# Matching a Greasy Tail and a Charged Edge: Designing a Minibinder for a DUF6957 Domain

## The site and its chemistry

The target is a DUF6957 domain-containing protein from Pseudomonas, and the binder is a 64-residue minibinder. Everything reported here, structures and outcomes alike, is a computer model's estimate of binding; nothing has been measured.

Target sequence: MLDDTGVPLNGSSEDVEVLKNHLLEKYPRKPFCLVEEWTIFRADVSHTDLEKIEKAGHEPLFVFAHKVVHDSRSRFQPGDWVRSSMAISFDGVMFETKNTVYALMGGGQERLANLKTIFSFF

Starting design: PNPFAGLSNSDILEFILLMIEAGAEIVEAAANGDNDEAARLAEEDEDYFFKLLRRFLRRLRRRR

The predicted pose of the binder on its target:
């Protein structure tokens, strides 16, 4: 039996301009990137390693998105794909890292993977 | 080429924790094909990322 390895998730259904306004209100000085076709990778780490990650103020999550919609600092062009660093927080729509808030639009998925797999996409 | 090729899960975690301590972030777009040209980190963040990575890889070689 071959199964789907990802768990379906839903991001924001708001249009681009509404999302931009919410991001500017909540994160007025922080770069943001609206993305579609995204996957949350949860890093499969030991309990001890999870404790280290959480003590550092992070969650063991990464987001890969195949379609940038808009980047507030023009670091990426529409249609580019992007990989995040490890999350500081994720609320189901806003995936925050140290330097960027990724706003996840439309449908996506969450997948469990070890770090070697997650970093194989560099 | 993938600079993480050959690293174990533990090595990669150690590097991630080093990045977190240094206050670094990678935002990098990479793709097979044409998107590689259009996808780049902010130049400052990319340079710092690779500096940390090179230092980390040098340290791993010395652990024999």
């Amino acid at each position: 039996m071959l199964d789907d390895t990802g768990v379906p998730l839903n991001g924001s259904s708001e249009d681009v301009e509404v999302l931009k306004n919410h991001l500017l209100e909540k994160y007025p000085r922080k770069p943001f990137c609206l993305v579609e076709e995204w996957t949350i990778f949860r890093a499969d780490v030991s309990h001890t390693d999870l404790e280290k990650i959480e003590k550092a103020g992070h969650e063991p999550l990464f987001v890969f998105a195949h379609k940038v919609v808009h980047d507030s600092r023009s670091r990426f062009q529409p249609g580019d794909w992007v990989r995040s660093s490890m999350a500081i927080s994720f609320d189901g729509v806003m995936f925050e890292t140290k330097n960027t808030v990724y706003a996840l639009m439309g449908g996506g998925q969450e997948r469990l993977a070890n770090l070697k797999t997650i970093f194989s996409f560099f | 080429p993938n600079p993480f090729a050959g690293l174990s899960n533990s090595d990669i975690l150690e590097f991630i924790l080093l990045m977190i301590e240094a206050g670094a972030e990678i935002v990098e777009a990479a793709a097979n094909g044409d998107n590689d040209e259009a996808a780049r980190l902010a130049e400052e963040d990319e340079d710092y990322f690779f500096k940390l990575l090179r230092r980390f890889l040098r340290r791993l070689r010395r652990r024999r």

The site poses a mixed problem. The target's C-terminal tail offers exposed aromatic rings, Phe119, Phe121 and Phe122, which favor nonpolar partners. Around them lie charged side chains (Asp49, Asp80, Arg83, Lys116) and a polar patch formed by Ser85, Thr97, Lys98 and Asn99. A binder must cover the rings without stranding the polar groups.

In the starting model, the binder's first helix lies along Asp49, Ile53 and Leu115 of the target, with Leu13 and Ile16 facing inward. Its Phe4 meets the phenylalanine tail, Glu25 reaches the polar patch, and a short strand that includes Glu28 runs near Trp81 and Arg83.

## The polar patch and the first helix

Trial 1 applies I20Y+E25P+E28L to the starting design. Predicted effect: strongly unfavorable for binding, so the starting design remains the running best. Before the change, Ile20 touches the target's His58, Glu25 hydrogen-bonds to Thr97 and to the backbone of Asn99, and Glu28 lies against Arg83. Afterwards the model finds no reliable placement for the binder. A likely contributor is the loss of both acidic side chains, since proline and leucine cannot replace their polar contacts.

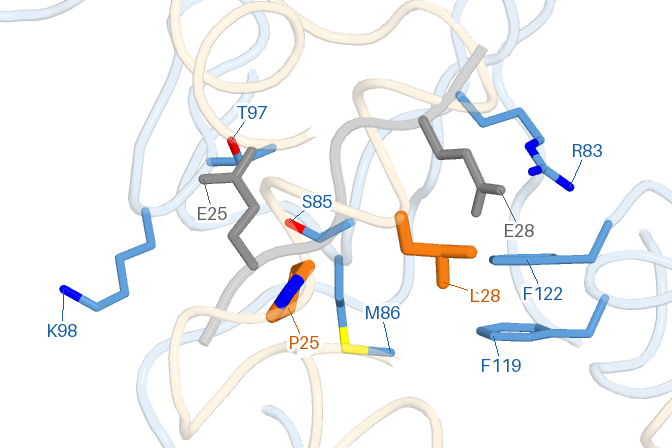
Close-up of E28L and E25P, laid onto the earlier design's pose, with the old side chains gray, the new ones orange and target residues including Arg83, Ser85, Lys98 and Phe122 blue. Dashes in these pictures mark polar contacts in a single prediction; some don't hold up in repeat predictions, and the text doesn't count them.

Trial 2 applies I16F+E25F+F49L to the starting design. The combined change is predicted to hurt binding badly, and the running best stands. Ile16 had packed against the target's Met86, Leu115 and Phe119, while Phe49 had no steady contact. Again no dependable pose emerges. Phenylalanine at position 25 probably suits the polar patch poorly, because it cannot form glutamate's hydrogen bonds.

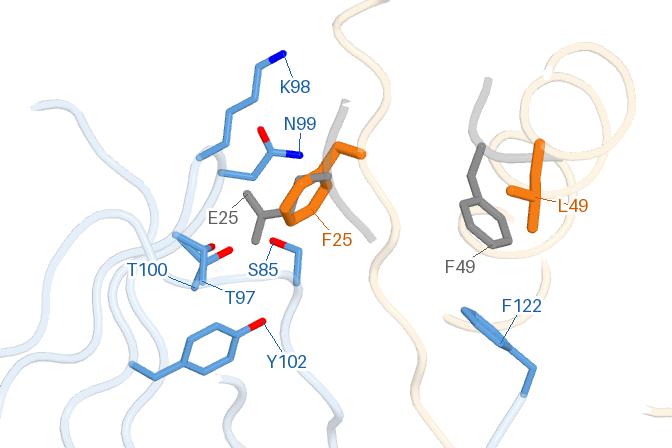
Close-up of E25F and F49L, with target residues including Ser85, Thr97, Lys98, Asn99 and Phe122.

## The Lys116 end, Asp49 and the strand

Trial 3 applies N9S+A30S+A31S to the starting design. The model suggests that this leaves affinity for the target about where it was, and the changes are not carried forward. Ser9 keeps a side-chain hydrogen bond to the backbone of the target's Lys116 but loses Asn9's packing on Asn114. Ser31 trades Ala31's contact with Trp81 for a hydrogen bond to Asp80. These modest gains and losses may simply offset each other.

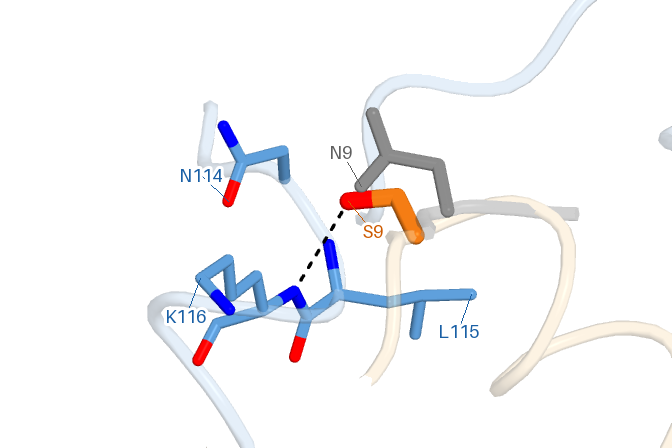
Close-up of N9S, with target residues Asn114, Leu115 and Lys116.

Trial 4 applies L13R+I26S+V27D to the starting design. Under this change, predicted affinity for the target goes down, and the running best is kept. Arg13 forms a salt bridge with the target's Asp49, and Asp27 gains hydrogen bonds to Ser85, Thr100 and Tyr102. Yet Leu13's packing on Ile53 disappears, as do Glu25's contacts with Lys98 and Asn99. The new polar contacts perhaps do not repay the lost nonpolar burial.

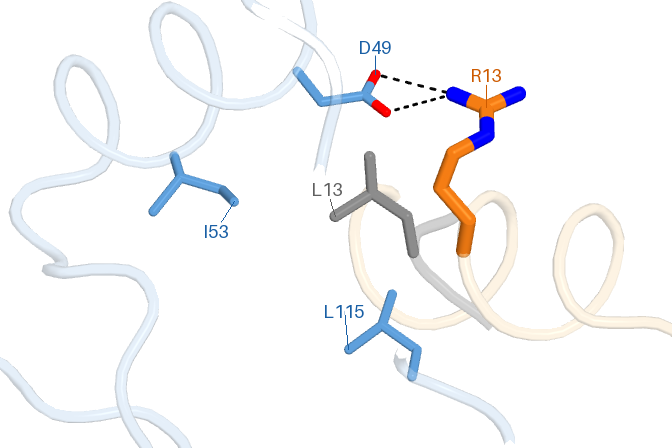
Close-up of L13R, with target residues Asp49, Ile53 and Leu115.

Trial 5 applies E28V+A30V+A31G to the starting design. In this model, the change appears to leave the binder better at binding the target, and all three substitutions enter the running best. Glu28 had packed on the target's Arg83; Val28 now pairs with it backbone to backbone, and Val30 does the same with Trp81. Elsewhere, Arg40 gains a salt bridge with Asp80. Valine's known preference for extended strands may help this pairing, though the three changes cannot be separated.

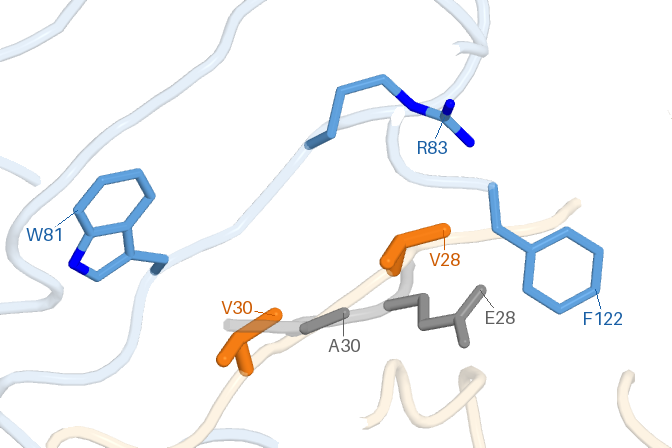
Close-up of E28V and A30V, with target residues Trp81, Arg83 and Phe122.

## Around Asp80 and the strand edge

Trial 6 applies G23Y+N32H+F50L to the new running best. Predicted effect: strongly unfavorable for binding, so none of it is retained. Asn32 had packed on the target's Gly79, and His32 no longer does. Leu50 loses Phe50's contact with Phe122, and Arg40 loses its salt bridge with Asp80, where the binder's Glu37 now brings a like charge. That unfavorable swap of charges offers one plausible reason for the decline.

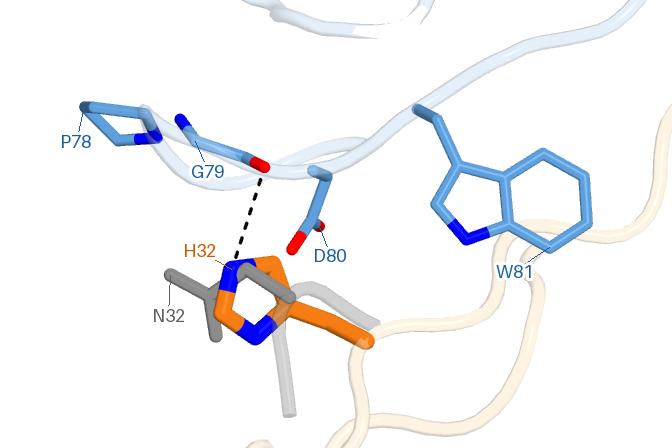
Close-up of N32H, with target residues Pro78, Gly79, Asp80 and Trp81.

Trial 7 applies P3F+A5P+E25K to the running best. The change is predicted to hurt binding severely, and the design from trial 5 stays in place. Before it, Pro3 packs on the target's Phe122, and Glu25 hydrogen-bonds to Ser85, Thr97 and Asn99. Afterwards no pose can be trusted. Lysine at position 25 would place a positive charge near Lys98, a probable source of repulsion.

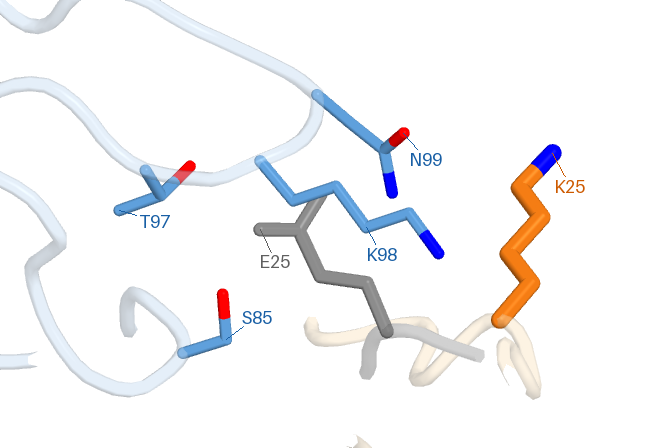
Close-up of E25K, with target residues Ser85, Thr97, Lys98 and Asn99.

Trial 8 applies L17A+N32D+D45G to the running best. The model suggests that this leaves affinity for the target far lower than before, and the running best is unchanged. Leu17 had packed on the target's Lys52 and Asn32 on Gly79, whereas Asp45 had no steady contact. The model cannot place the variant reliably. Aspartate at position 32 would sit near Asp80, so like-charge repulsion may contribute.

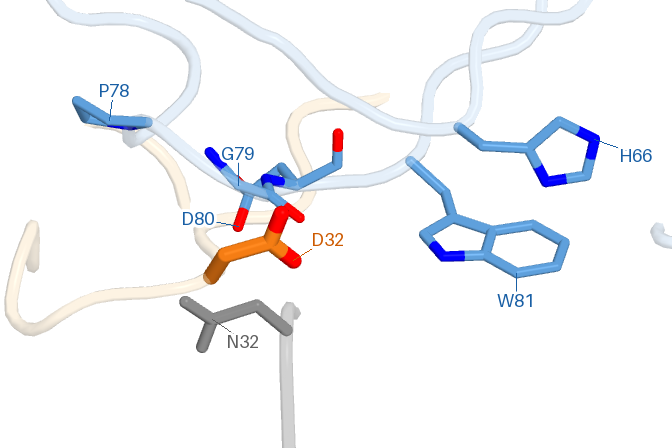
Close-up of N32D, laid onto the earlier design's pose, with target residues including Gly79, Asp80 and Trp81.

Trial 9 applies G23S+A29G+R40E to the running best. Under this change, predicted affinity goes down, and the running best is kept. Ser23 gains packing on the target's Lys98 and a backbone hydrogen bond to Asn99. Against that, Gly29 loses Ala29's packing on Phe76, Val28 loses its backbone pairing with Arg83, and Glu40 cannot keep Arg40's salt bridge with Asp80. The reversed charge at position 40 is a reasonable suspect.

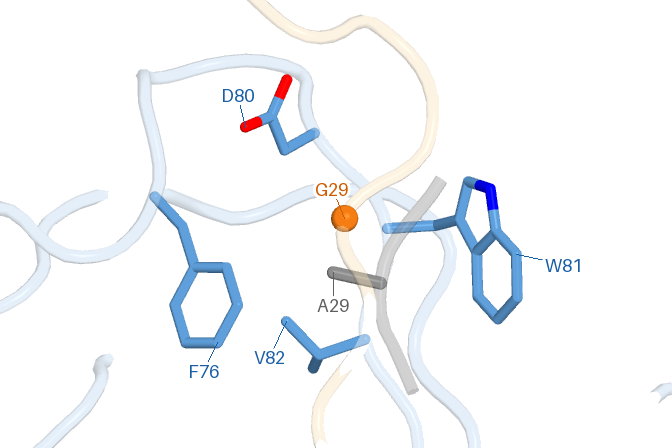
Close-up of A29G, with target residues Phe76, Asp80, Trp81 and Val82.

## The Leu115 groove and the phenylalanine tail

Trial 10 applies N9G+L13I+I26M to the running best. In this model, the change appears to leave the binder about as good at binding the target as before, and it is not adopted. Gly9 loses the hydrogen bonds that Asn9's side chain made to the backbone of Leu115 and Lys116. Ile13 keeps Leu13's contacts and adds Val45, while Met26 packs on Phe119 and Phe122. New nonpolar contacts may compensate for the lost polar ones.

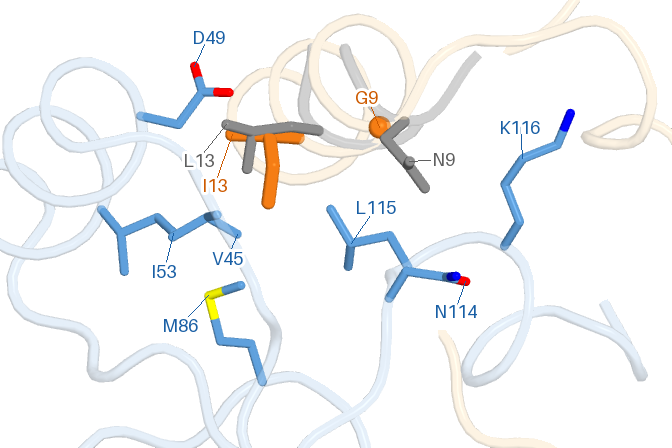
Close-up of L13I and N9G, with target residues including Val45, Asp49, Ile53, Asn114 and Lys116.

Trial 11 applies F4Y+A24G+A42V to the running best. Predicted effect: strongly favorable for binding, so all three changes are carried forward. Tyr4 keeps Phe4's packing on the target's Phe119 and Phe122 and adds a side-chain hydrogen bond to the backbone of Phe122. Val42 packs on Arg75 and Phe76, which Ala42 did not reach. Elsewhere, Ser10 gains a hydrogen bond to Asp49. Tyrosine plausibly suits this spot by being both aromatic and polar, but no variant isolates its share.

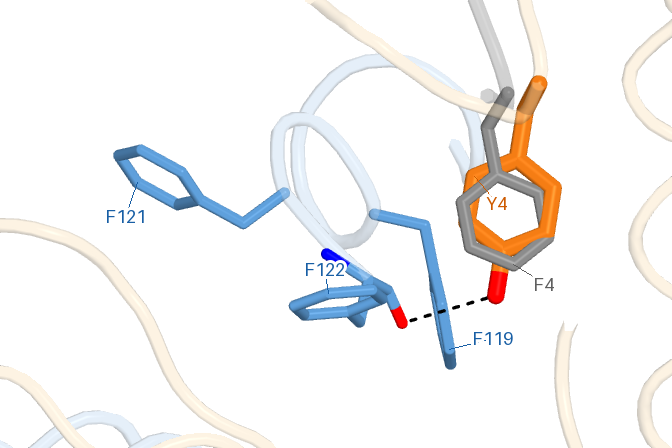
Close-up of F4Y, with target residues Phe119, Phe121 and Phe122.

## The polar patch and Arg75

Trial 12 applies E25S+N32R+E44D to the updated running best. The change is predicted to hurt binding, and it is dropped. Ser25 loses every steady contact that Glu25 made with the target's Ser85 and Asn99. Arg32 does gain a salt bridge with Asp80, while position 44 has no steady contact either way. Serine is probably too short to replace glutamate's reach.

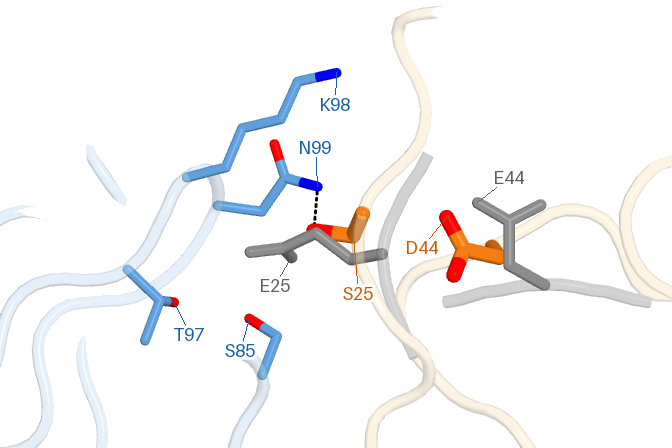
Close-up of E25S and E44D, with target residues Ser85, Thr97, Lys98 and Asn99.

Trial 13 applies N9K+R40H+E43R to the running best. The model suggests that this leaves affinity for the target far lower than before, and the trial 11 design is retained. Lys9 still packs near the target's Lys116 but loses Asn9's hydrogen bonds. His40 gives up the salt bridge with Asp80, and Arg43 gives up Glu43's salt bridge with Arg75. Placing positive charges near Lys116 and Arg75 is likely unfavorable.

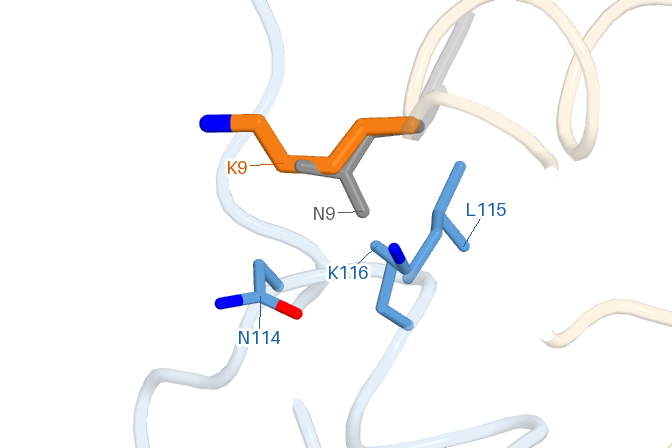
Close-up of N9K, with target residues Asn114, Leu115 and Lys116.

Trial 14 applies L7T+E43D+F49E to the running best. Under this change, predicted affinity falls sharply, and the running best stands. The whole pose shifts. Thr7 loses Leu7's backbone hydrogen bond to the target's Lys116, Asp43 loses the salt bridge with Arg75, and Glu49 no longer packs on Phe122 as Phe49 did. Replacing an aromatic ring with a charge beside the phenylalanine tail is a likely cost.

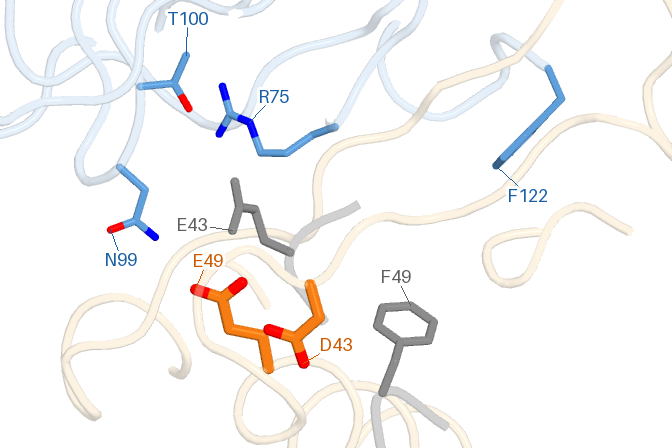
Close-up of E43D and F49E, with target residues Arg75, Asn99, Thr100 and Phe122.

Trial 15 applies E25M+G31K+E43H to the running best. In this model, the change appears to leave the binder much worse at binding the target, and it is set aside. Met25 keeps only glancing contact with the target's Ser85, Lys98 and Asn99, and His43 loses the salt bridge with Arg75. Tyr4 and Ser10 also lose their hydrogen bonds. The missing acidic side chains offer a consistent explanation.

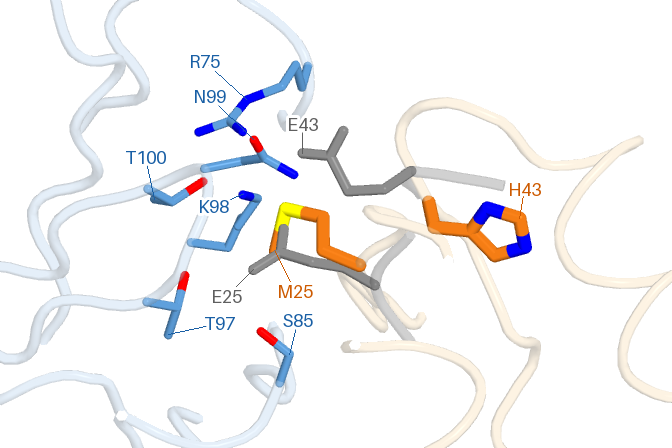
Close-up of E25M and E43H, with target residues including Arg75, Ser85, Lys98 and Asn99.

## The helix core and the strand

Trial 16 applies I12V+L13S+E46T to the running best. Predicted effect: strongly unfavorable for binding, so nothing changes in the running best. Ile12 had packed on the target's Leu115, Lys116 and Phe119, Leu13 on Asp49, Ile53 and Leu115, and Glu46 on Phe122. The variant has no trustworthy pose. Small, polar serine probably fills the nonpolar groove poorly.

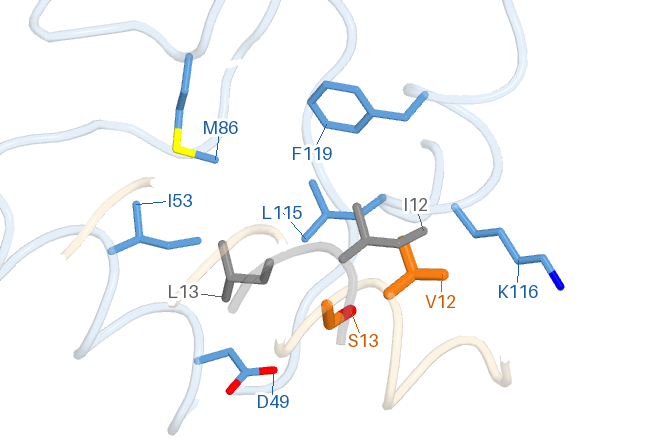
Close-up of I12V and L13S, with target residues including Asp49, Ile53, Leu115, Lys116 and Phe119.

Trial 17 applies V27S+A29V+F50L to the running best. The change is predicted to hurt binding, and it is not kept. Val29 gains packing on the target's Trp81 and Phe122 and backbone pairing with Arg83. However, Ser27 loses Val27's packing on Phe76 and Ser85, Leu50 loses Phe50's contact with Phe122, and Tyr4 loses its hydrogen bond there. The contacts point both ways and do not settle the cause.

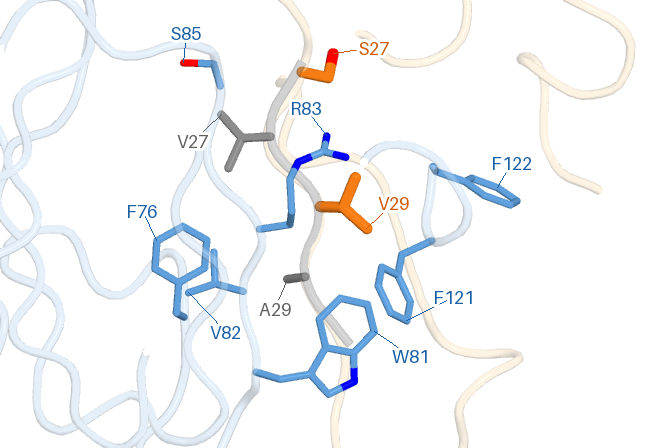
Close-up of A29V and V27S, with target residues including Phe76, Trp81, Arg83, Ser85 and Phe122.

The overall best is therefore the design from trial 11, predicted to bind far better than the starting design. It carries F4Y+A24G+E28V+A30V+A31G+A42V.

Final design: PNPYAGLSNSDILEFILLMIEAGGEIVVAVGNGDNDEAARLVEEDEDYFFKLLRRFLRRLRRRR

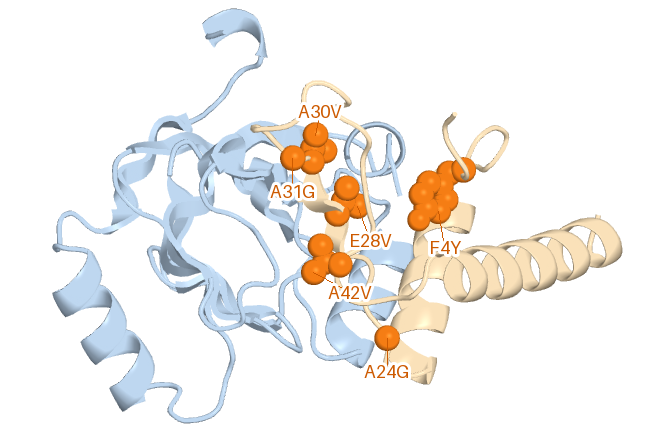
The whole final complex, with the target pale blue, the binder pale orange and the side chains that differ from the starting design shown as orange spheres.

## What this target wants from a binder

The predictions favor a nonpolar helix face against the target's Ile53, Leu115 and Phe119, carried by Ile12, Leu13 and Ile16. At position 13, isoleucine is tolerated, while arginine and serine appear only in losing combinations. Position 9 seems to accept small residues, but lysine beside Lys116 looks risky.

For the phenylalanine tail, the predictions favor aromatic side chains: Tyr4, which adds a hydrogen bond, with Phe49 and Phe50 in support. Along the strand, Val28 and Val30 accompany backbone pairing with Arg83 and Trp81.

Charge needs matching. Glu25 serves the polar patch, and proline, phenylalanine, lysine, serine and methionine there all belong to losing combinations. Glu43 pairs with Arg75 and Arg40 with Asp80; every replacement tried at either position accompanies a decline. Asn32, close to Asp80, is also best left alone on present evidence, since even arginine, with its new salt bridge, comes in a losing set.

What to avoid, then, is a like charge facing Asp80, Arg75 or Lys116, a polar residue in the helix groove, or the loss of an aromatic ring near Phe122. Because the changes came in groups, these remain inferences about positions, not proven effects of single residues.